# A nanobody against a Psychrosphaera redoxin domain

A tryptophan, with its broad aromatic ring, sits in a loop just ahead of two closely spaced cysteines. It marks the site studied here on the target, a redoxin domain-containing protein from Psychrosphaera. The binder is a nanobody.

Target sequence: MLKNIAGQALAFFLLFQLISWIREIPLLDTDSQVPAFQLSTINGDSINVDALEGKPTILFFWAPWCSVCKVSMPNLQSFYEDNHDKVNVVSIALSYGSKDEVEQIIADKALTFTTALGNDTTAKDFRIQGFPTYYVLDGEGKVHAKSMGYSSELGMAVRTLTL

Starting nanobody: QVQLQESGGGLVQPGGSLRLSCAASGSFTSFHDLGWYRQAPGKQRELVAAIYVDGSTKYADSVKGRFTISRDNAKNTVYLQMNSLKPEDTAVYYCTAINELEGARYWGQGTQVTVSS

The predicted pose of the binder on its target:
Amino acid sequence: MLKNIAGQALAFFLLFQLISWIREIPLLDTDSQVPAFQLSTINGDSINVDALEGKPTILFFWAPWCSVCKVSMPNLQSFYEDNHDKVNVVSIALSYGSKDEVEQIIADKALTFTTALGNDTTAKDFRIQGFPTYYVLDGEGKVHAKSMGYSSELGMAVRTLTL
Amino acid sequence: QVQLQESGGGLVQPGGSLRLSCAASGSFTSFHDLGWYRQAPGKQRELVAAIYVDGSTKYADSVKGRFTISRDNAKNTVYLQMNSLKPEDTAVYYCTAINELEGARYWGQGTQVTVSS
Repeated sequence: MLKNIAGQALAFFLLFQLISWIREIPLLDTDSQVPAFQLSTINGDSINVDALEGKPTILFFWAPWCSVCKVSMPNLQSFYEDNHDKVNVVSIALSYGSKDEVEQIIADKALTFTTALGNDTTAKDFRIQGFPTYYVLDGEGKVHAKSMGYSSELGMAVRTLTL
Repeated sequence: QVQLQESGGGLVQPGGSLRLSCAASGSFTSFHDLGWYRQAPGKQRELVAAIYVDGSTKYADSVKGRFTISRDNAKNTVYLQMNSLKPEDTAVYYCTAINELEGARYWGQGTQVTVSS
């Protein structure tokens, strides 16, 4: 009984890993340099790729209508609270109807990491295929890891472990 | 691909009414959020009204009591009934839909509503 449960769990894990790998193929290539960007934050500041150099970064892409994003963002917040000295955390909002919708989500979930307002060019340049999507960048702005779908704090920790 | 086509815009006097329609290619039953946004010259796009799959609705405070959103799944159409129109309602009105399976948002090209005497 326990061997069958463990075997089933391993089979589901391996299947999930394969599906995740297939979904990640259209994303930016590992070890490639991320595209240049310059975006306004919800606070009115500007952020660009140069501001992120020197530290690893999570770039987290989300949409206000995305339910999986909204359950993943508390995990991103927890990761940020534990790791902000070592890892930049930047969320990039896409596919929003208005800036107010983005601000409402940030306020409702008490999110304190940087949030930038992206656009269709941002989505295209980063090859965003669905939400949520995040890239882990090394200190030189190269893609170290990527993920699409529900985002756990453990998954973020594992993807940043060797940086 | 989903295409959204708005109609029903035009010029109307203050206090008048208009009914906007938005017809979609494909079935609305696969969309989670349907809605109307508007953008006046020099202003940011703002929510006007949304209708969700469970039938619940959301309205901007500036239009509550005057505008009504509805959907007709048989006609593959979402409507915005606009009553007691004011010059401040002058804008381009955009239909939007979110396809929950594709994880994508679609926009119509917009229809002009002008409220002027």

All structures and binding outcomes here are computed predictions rather than measurements. Numbering is sequential along each chain, not by an antibody scheme.

At the start, the binder's framework residues Tyr37, Arg45 and Trp107 meet the target around Gly97. From the binder's CDR3 loop, Ile98 reaches the target's Trp65 and Arg105 reaches its Ser95. Each candidate makes one substitution in the template, the best design so far.

## D33E

True or false: with D33E, the binder is predicted to bind less well than the template.

Prediction: False; it binds far better. In CDR1, both Asp33 and the longer Glu33 only graze the target's Trp65. The gain appears elsewhere, as the binder's Glu100 forms a hydrogen bond to the target's Ser67, so the effect may be indirect. This candidate becomes the template.

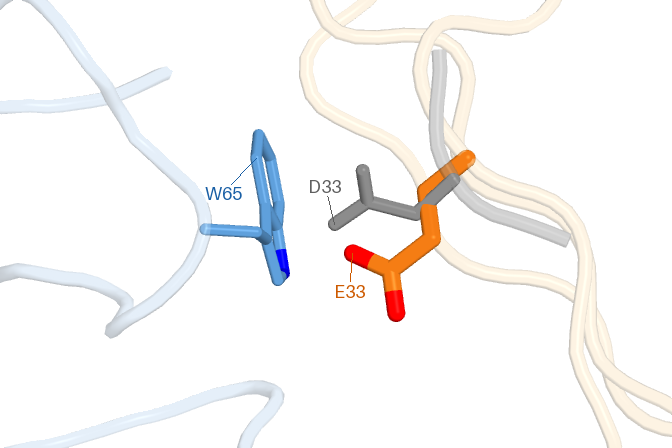
D33E beside the target's Trp65, with the old side chain gray, the new one orange and target residues blue. Each close-up shows one of several predicted models, with close polar atoms joined by dashes; the discussion ignores those that don't recur across predictions.

## I98Y

Would I98Y be a gain or a loss for predicted binding?

Prediction: A large loss. Ile98 rests against the target's Trp65, a natural pairing of nonpolar surfaces. With tyrosine, no reliable binding arrangement emerges; its larger ring may not fit there.

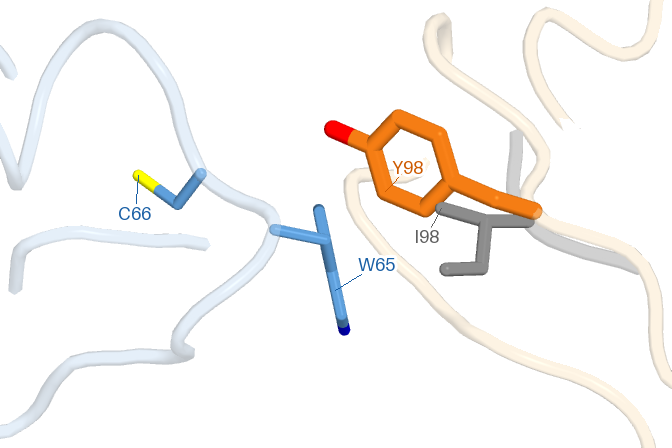
I98Y laid onto the template's pose, with the target's Trp65 and Cys66.

## G103L

Rank G103L against the template: which is expected to bind more strongly?

Prediction: The template. Gly103, in CDR3, brushes the target's Trp65 and Phe131. Leucine presses against Trp65 and Gly130, and the binder's Arg105 gains a salt bridge to the target's Glu101. These added contacts do not explain the decline.

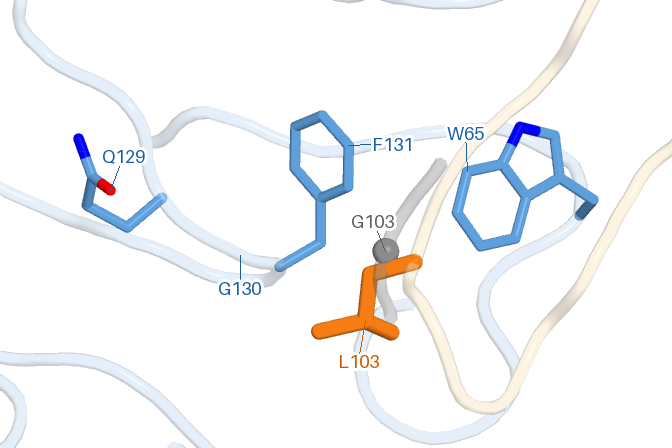
G103L with the target's Trp65, Gln129, Gly130 and Phe131.

## R105L

Is the R105L candidate predicted to bind better, worse or the same?

Prediction: Much worse. Arg105 hydrogen-bonds to the backbone of the target's Ser95. Leucine's side chain cannot donate such a bond, and the candidate has no dependable placement on the target.

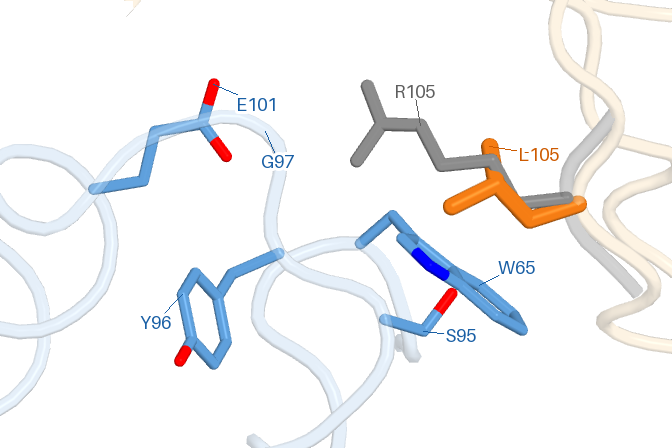
R105L laid onto the template's pose, with the target's Trp65, Ser95, Tyr96, Gly97 and Glu101.

## G103K

What is the call on G103K: keep, cut or indifferent?

Prediction: Cut; binding worsens. Lysine extends glycine's light contact to the target's Gln129 and Gly130. However, the binder's Tyr37 loses its packing and hydrogen bond with the target's Glu101, and the binder's Glu100 loses a bond to the Ser67 backbone. The long side chain may shift the whole nanobody.

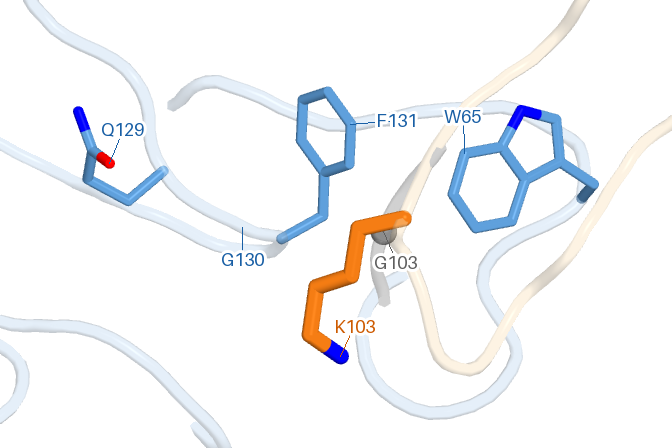
G103K with the target's Trp65, Gln129, Gly130 and Phe131.

## I98N

Is the I98N candidate a weaker or stronger predicted partner?

Prediction: Far weaker. Polar asparagine replaces the isoleucine lying on the target's Trp65, and no convincing complex results. Together with tyrosine, this suggests that both shape and nonpolar character matter here.

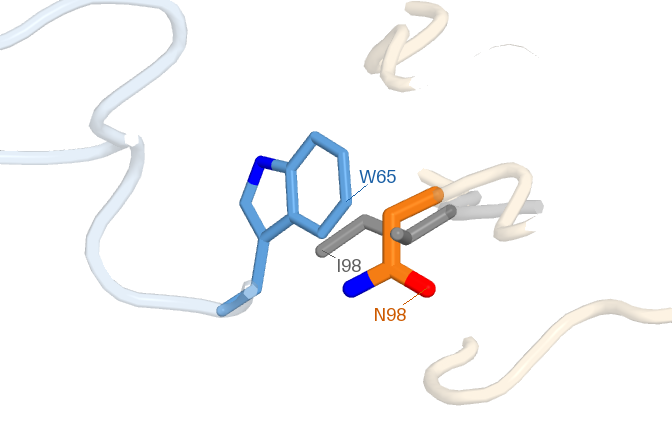
I98N laid onto the template's pose, with the target's Trp65.

## G103I

True or false: with G103I, predicted binding falls below the template's.

Prediction: True, and by a wide margin. Isoleucine settles against the target's Gln129 and Gly130, while the binder's Glu100 loses its hydrogen bonds to Ser67. Branching close to the backbone may distort a loop that glycine leaves unstrained.

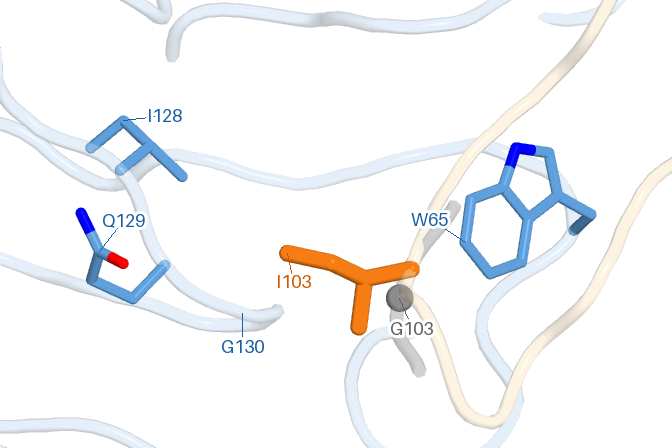
G103I with the target's Trp65, Ile128, Gln129 and Gly130.

## G103P

Would G103P be a gain or a loss for modelled binding?

Prediction: A loss. Proline lies against the target's Trp65, and the binder's Arg105 gains packing on Ser95 and Tyr96, plus a bond from its own backbone to Ser95. Yet the binder's Glu100 lets go of both Trp65 and Ser67. The rigid ring probably reshapes CDR3.

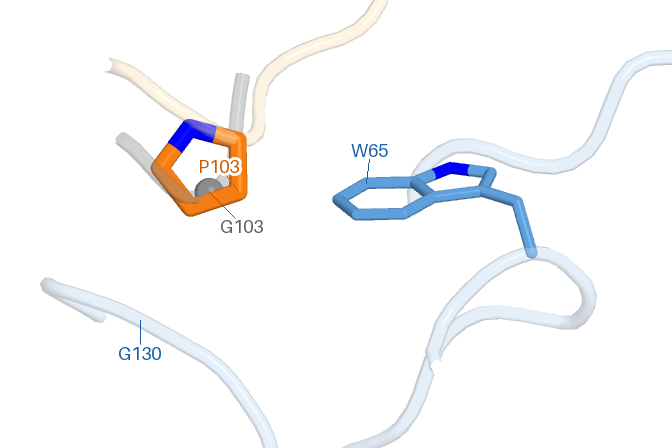
G103P with the target's Trp65 and Gly130.

## E100L

Rank E100L against the template: which has the stronger predicted binding?

Prediction: The template. Glu100, in CDR3, leans on the target's Trp65 and hydrogen-bonds to both the backbone and side chain of Ser67. Leucine keeps the packing but has no carboxylate to accept those bonds. A new salt bridge from the binder's Arg105 to the target's Glu101 apparently does not compensate.

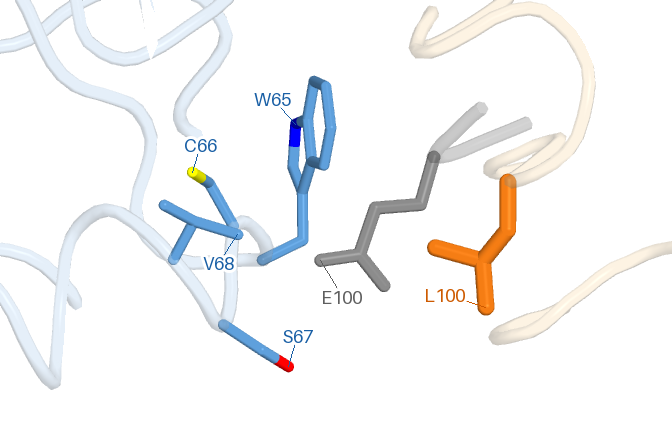
E100L with the target's Trp65, Cys66, Ser67 and Val68.

## R105K

Is the R105K candidate expected to bind better, worse or the same?

Prediction: Far worse. Lysine keeps the positive charge, yet gives no trustworthy pose. The bond to the target's Ser95 backbone may depend on arginine's reach and flat guanidinium group.

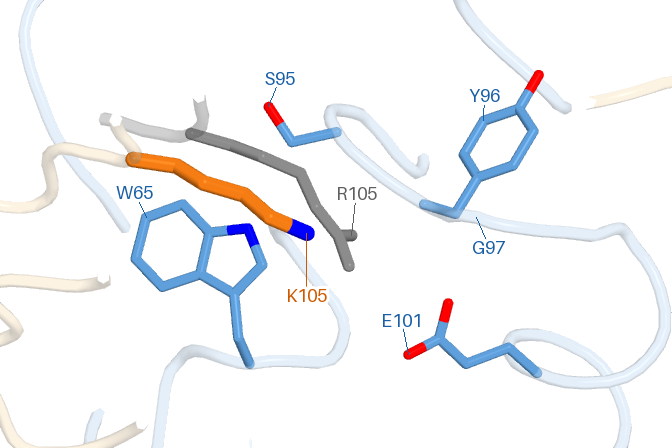
R105K laid onto the template's pose, with the target's Trp65, Ser95, Tyr96, Gly97 and Glu101.

## G103S

What is the call on G103S: keep, cut or indifferent?

Prediction: Keep; binding improves. Serine skims the target's Trp65 and Phe131, as glycine does, and also Gln129 and Gly130. Lysine touches the same residues, so these contacts alone cannot explain the gain. Serine may be small enough to steady the loop without disturbing other contacts. This candidate, carrying D33E and G103S, becomes the template.

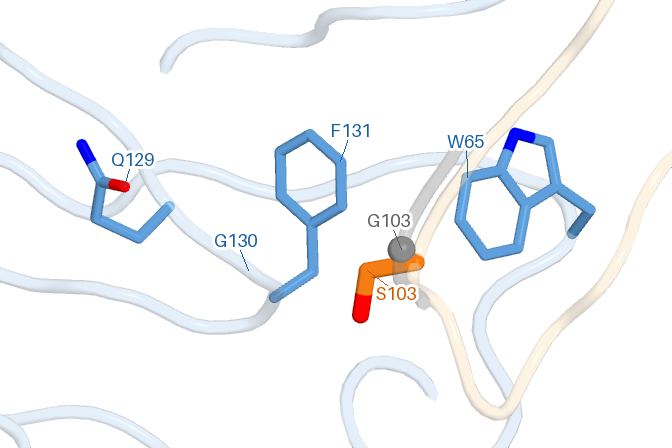
G103S with the target's Trp65, Gln129, Gly130 and Phe131.

## N99S

Is the N99S candidate a weaker or stronger predicted partner?

Prediction: Apparently neither. At this CDR3 position, neither asparagine nor serine makes lasting contact with the target. The salt bridge between the binder's Arg105 and the target's Glu101 reappears without clear benefit, and the template keeps Asn99.

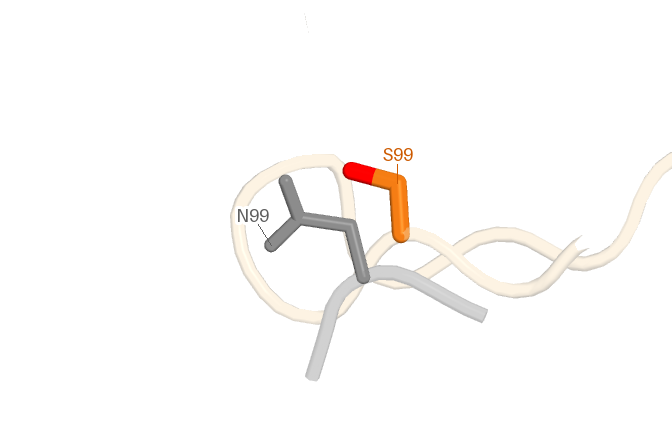
Close-up of N99S, with no target residue near enough to draw.

## A104D

True or false: with A104D, the binder is expected to bind less well than the template.

Prediction: True, much less well. Ala104, in CDR3, only grazes the target's Trp65, as does aspartate. But the binder's Glu100 loses its hold on Trp65 and Ser67, suggesting that the larger, charged side chain upsets the loop.

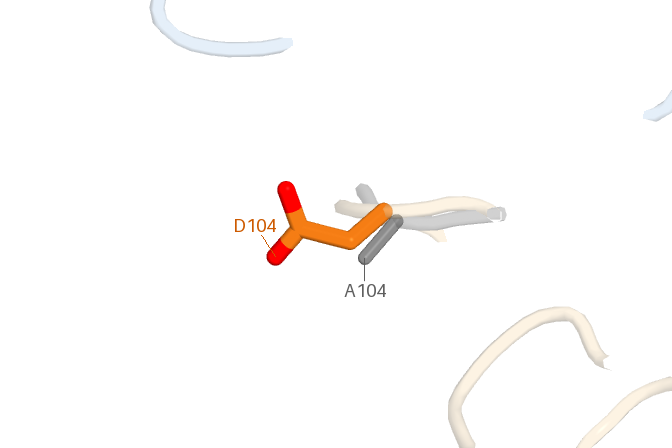
Close-up of A104D, with no target residue near enough to draw.

## T29S

Would T29S be a gain or a loss for predicted binding?

Prediction: Neither one. This CDR1 position has no persistent target contact with either residue, so removing a methyl group seems to matter little. The template keeps Thr29.

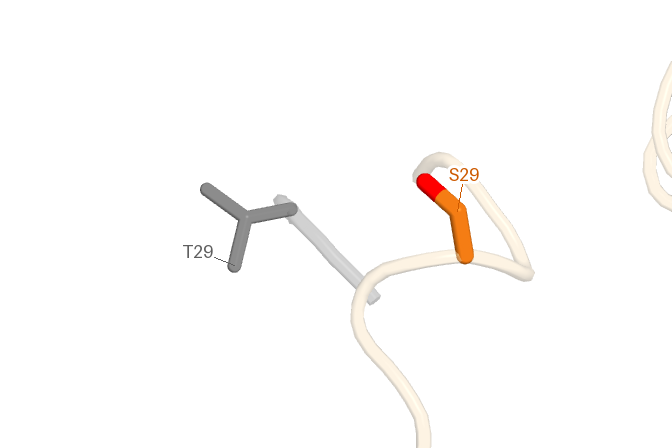
T29S with the old binder laid onto the new pose and no target residue near enough to draw.

## A104G

Rank A104G against the template: which is modelled to bind more strongly?

Prediction: The template, by far. Glycine still brushes the target's Trp65, but the binder's Glu100 again loses its bonds to Ser67. Since both a larger and a smaller residue do this, alanine may hold CDR3 in the shape those bonds require.

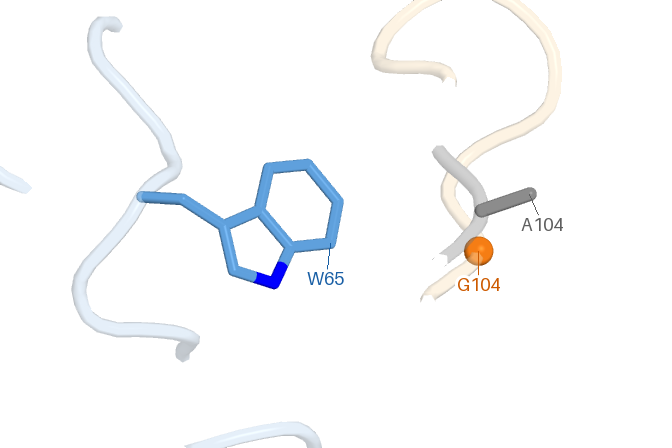
A104G with the target's Trp65.

## R105N

Is the R105N candidate predicted to bind better, worse or the same?

Prediction: Much worse. Asparagine can donate hydrogen bonds but is probably too short to replace arginine at the target's Ser95 backbone. As with leucine and lysine, no reliable complex emerges.

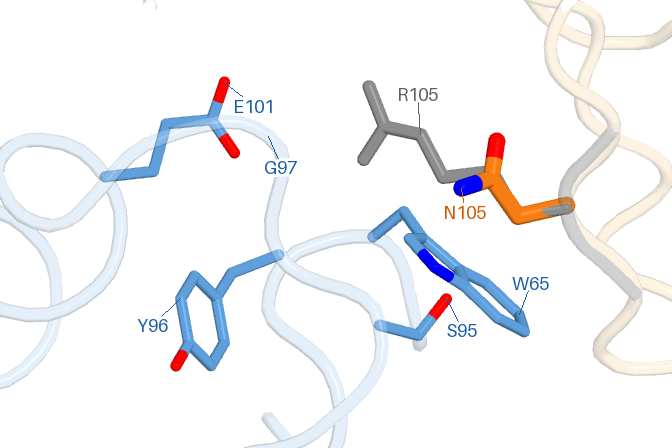
R105N laid onto the template's pose, with the target's Trp65, Ser95, Tyr96, Gly97 and Glu101.

## The final design

The best design carries D33E and G103S. It is predicted to bind far better than the starting nanobody, with a confidently modelled interface.

Final sequence: QVQLQESGGGLVQPGGSLRLSCAASGSFTSFHELGWYRQAPGKQRELVAAIYVDGSTKYADSVKGRFTISRDNAKNTVYLQMNSLKPEDTAVYYCTAINELESARYWGQGTQVTVSS

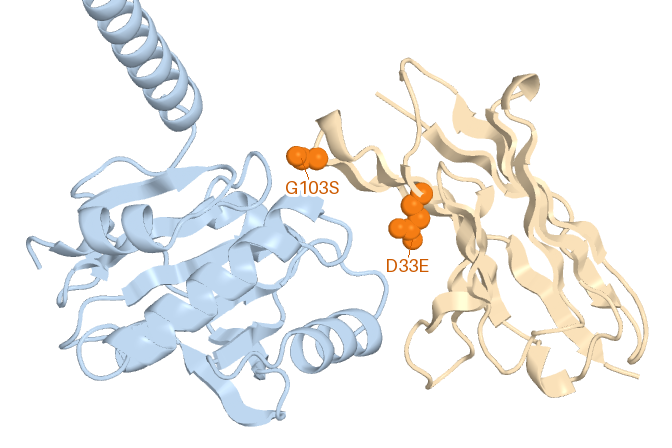
The whole final complex, with the target pale blue, the binder pale orange and the changed side chains as orange spheres.

## What this target wants from a binder

Around the target's Trp65, the predictions favor a compact nonpolar side chain, the binder's Ile98, alongside Glu100, whose carboxylate can bond to the target's Ser67. At the target's Ser95 backbone they favor Arg105, for which charge or polarity alone is no substitute. The binder's framework completes the interface, though it is not varied here: Tyr37 and Trp107 lie against the target's Gly97, Arg45 bonds to that residue's backbone, and Tyr37 also packs against and bonds to the target's Glu101.

Binder positions with only light contact matter too. The predictions prefer glutamate at 33, serine at 103 and alanine at 104, while serine at 29 or 99 makes little difference. They argue against bulk or proline at 103, aspartate or glycine at 104, tyrosine or asparagine at 98, and extra packing that costs Glu100 its hydrogen bonds.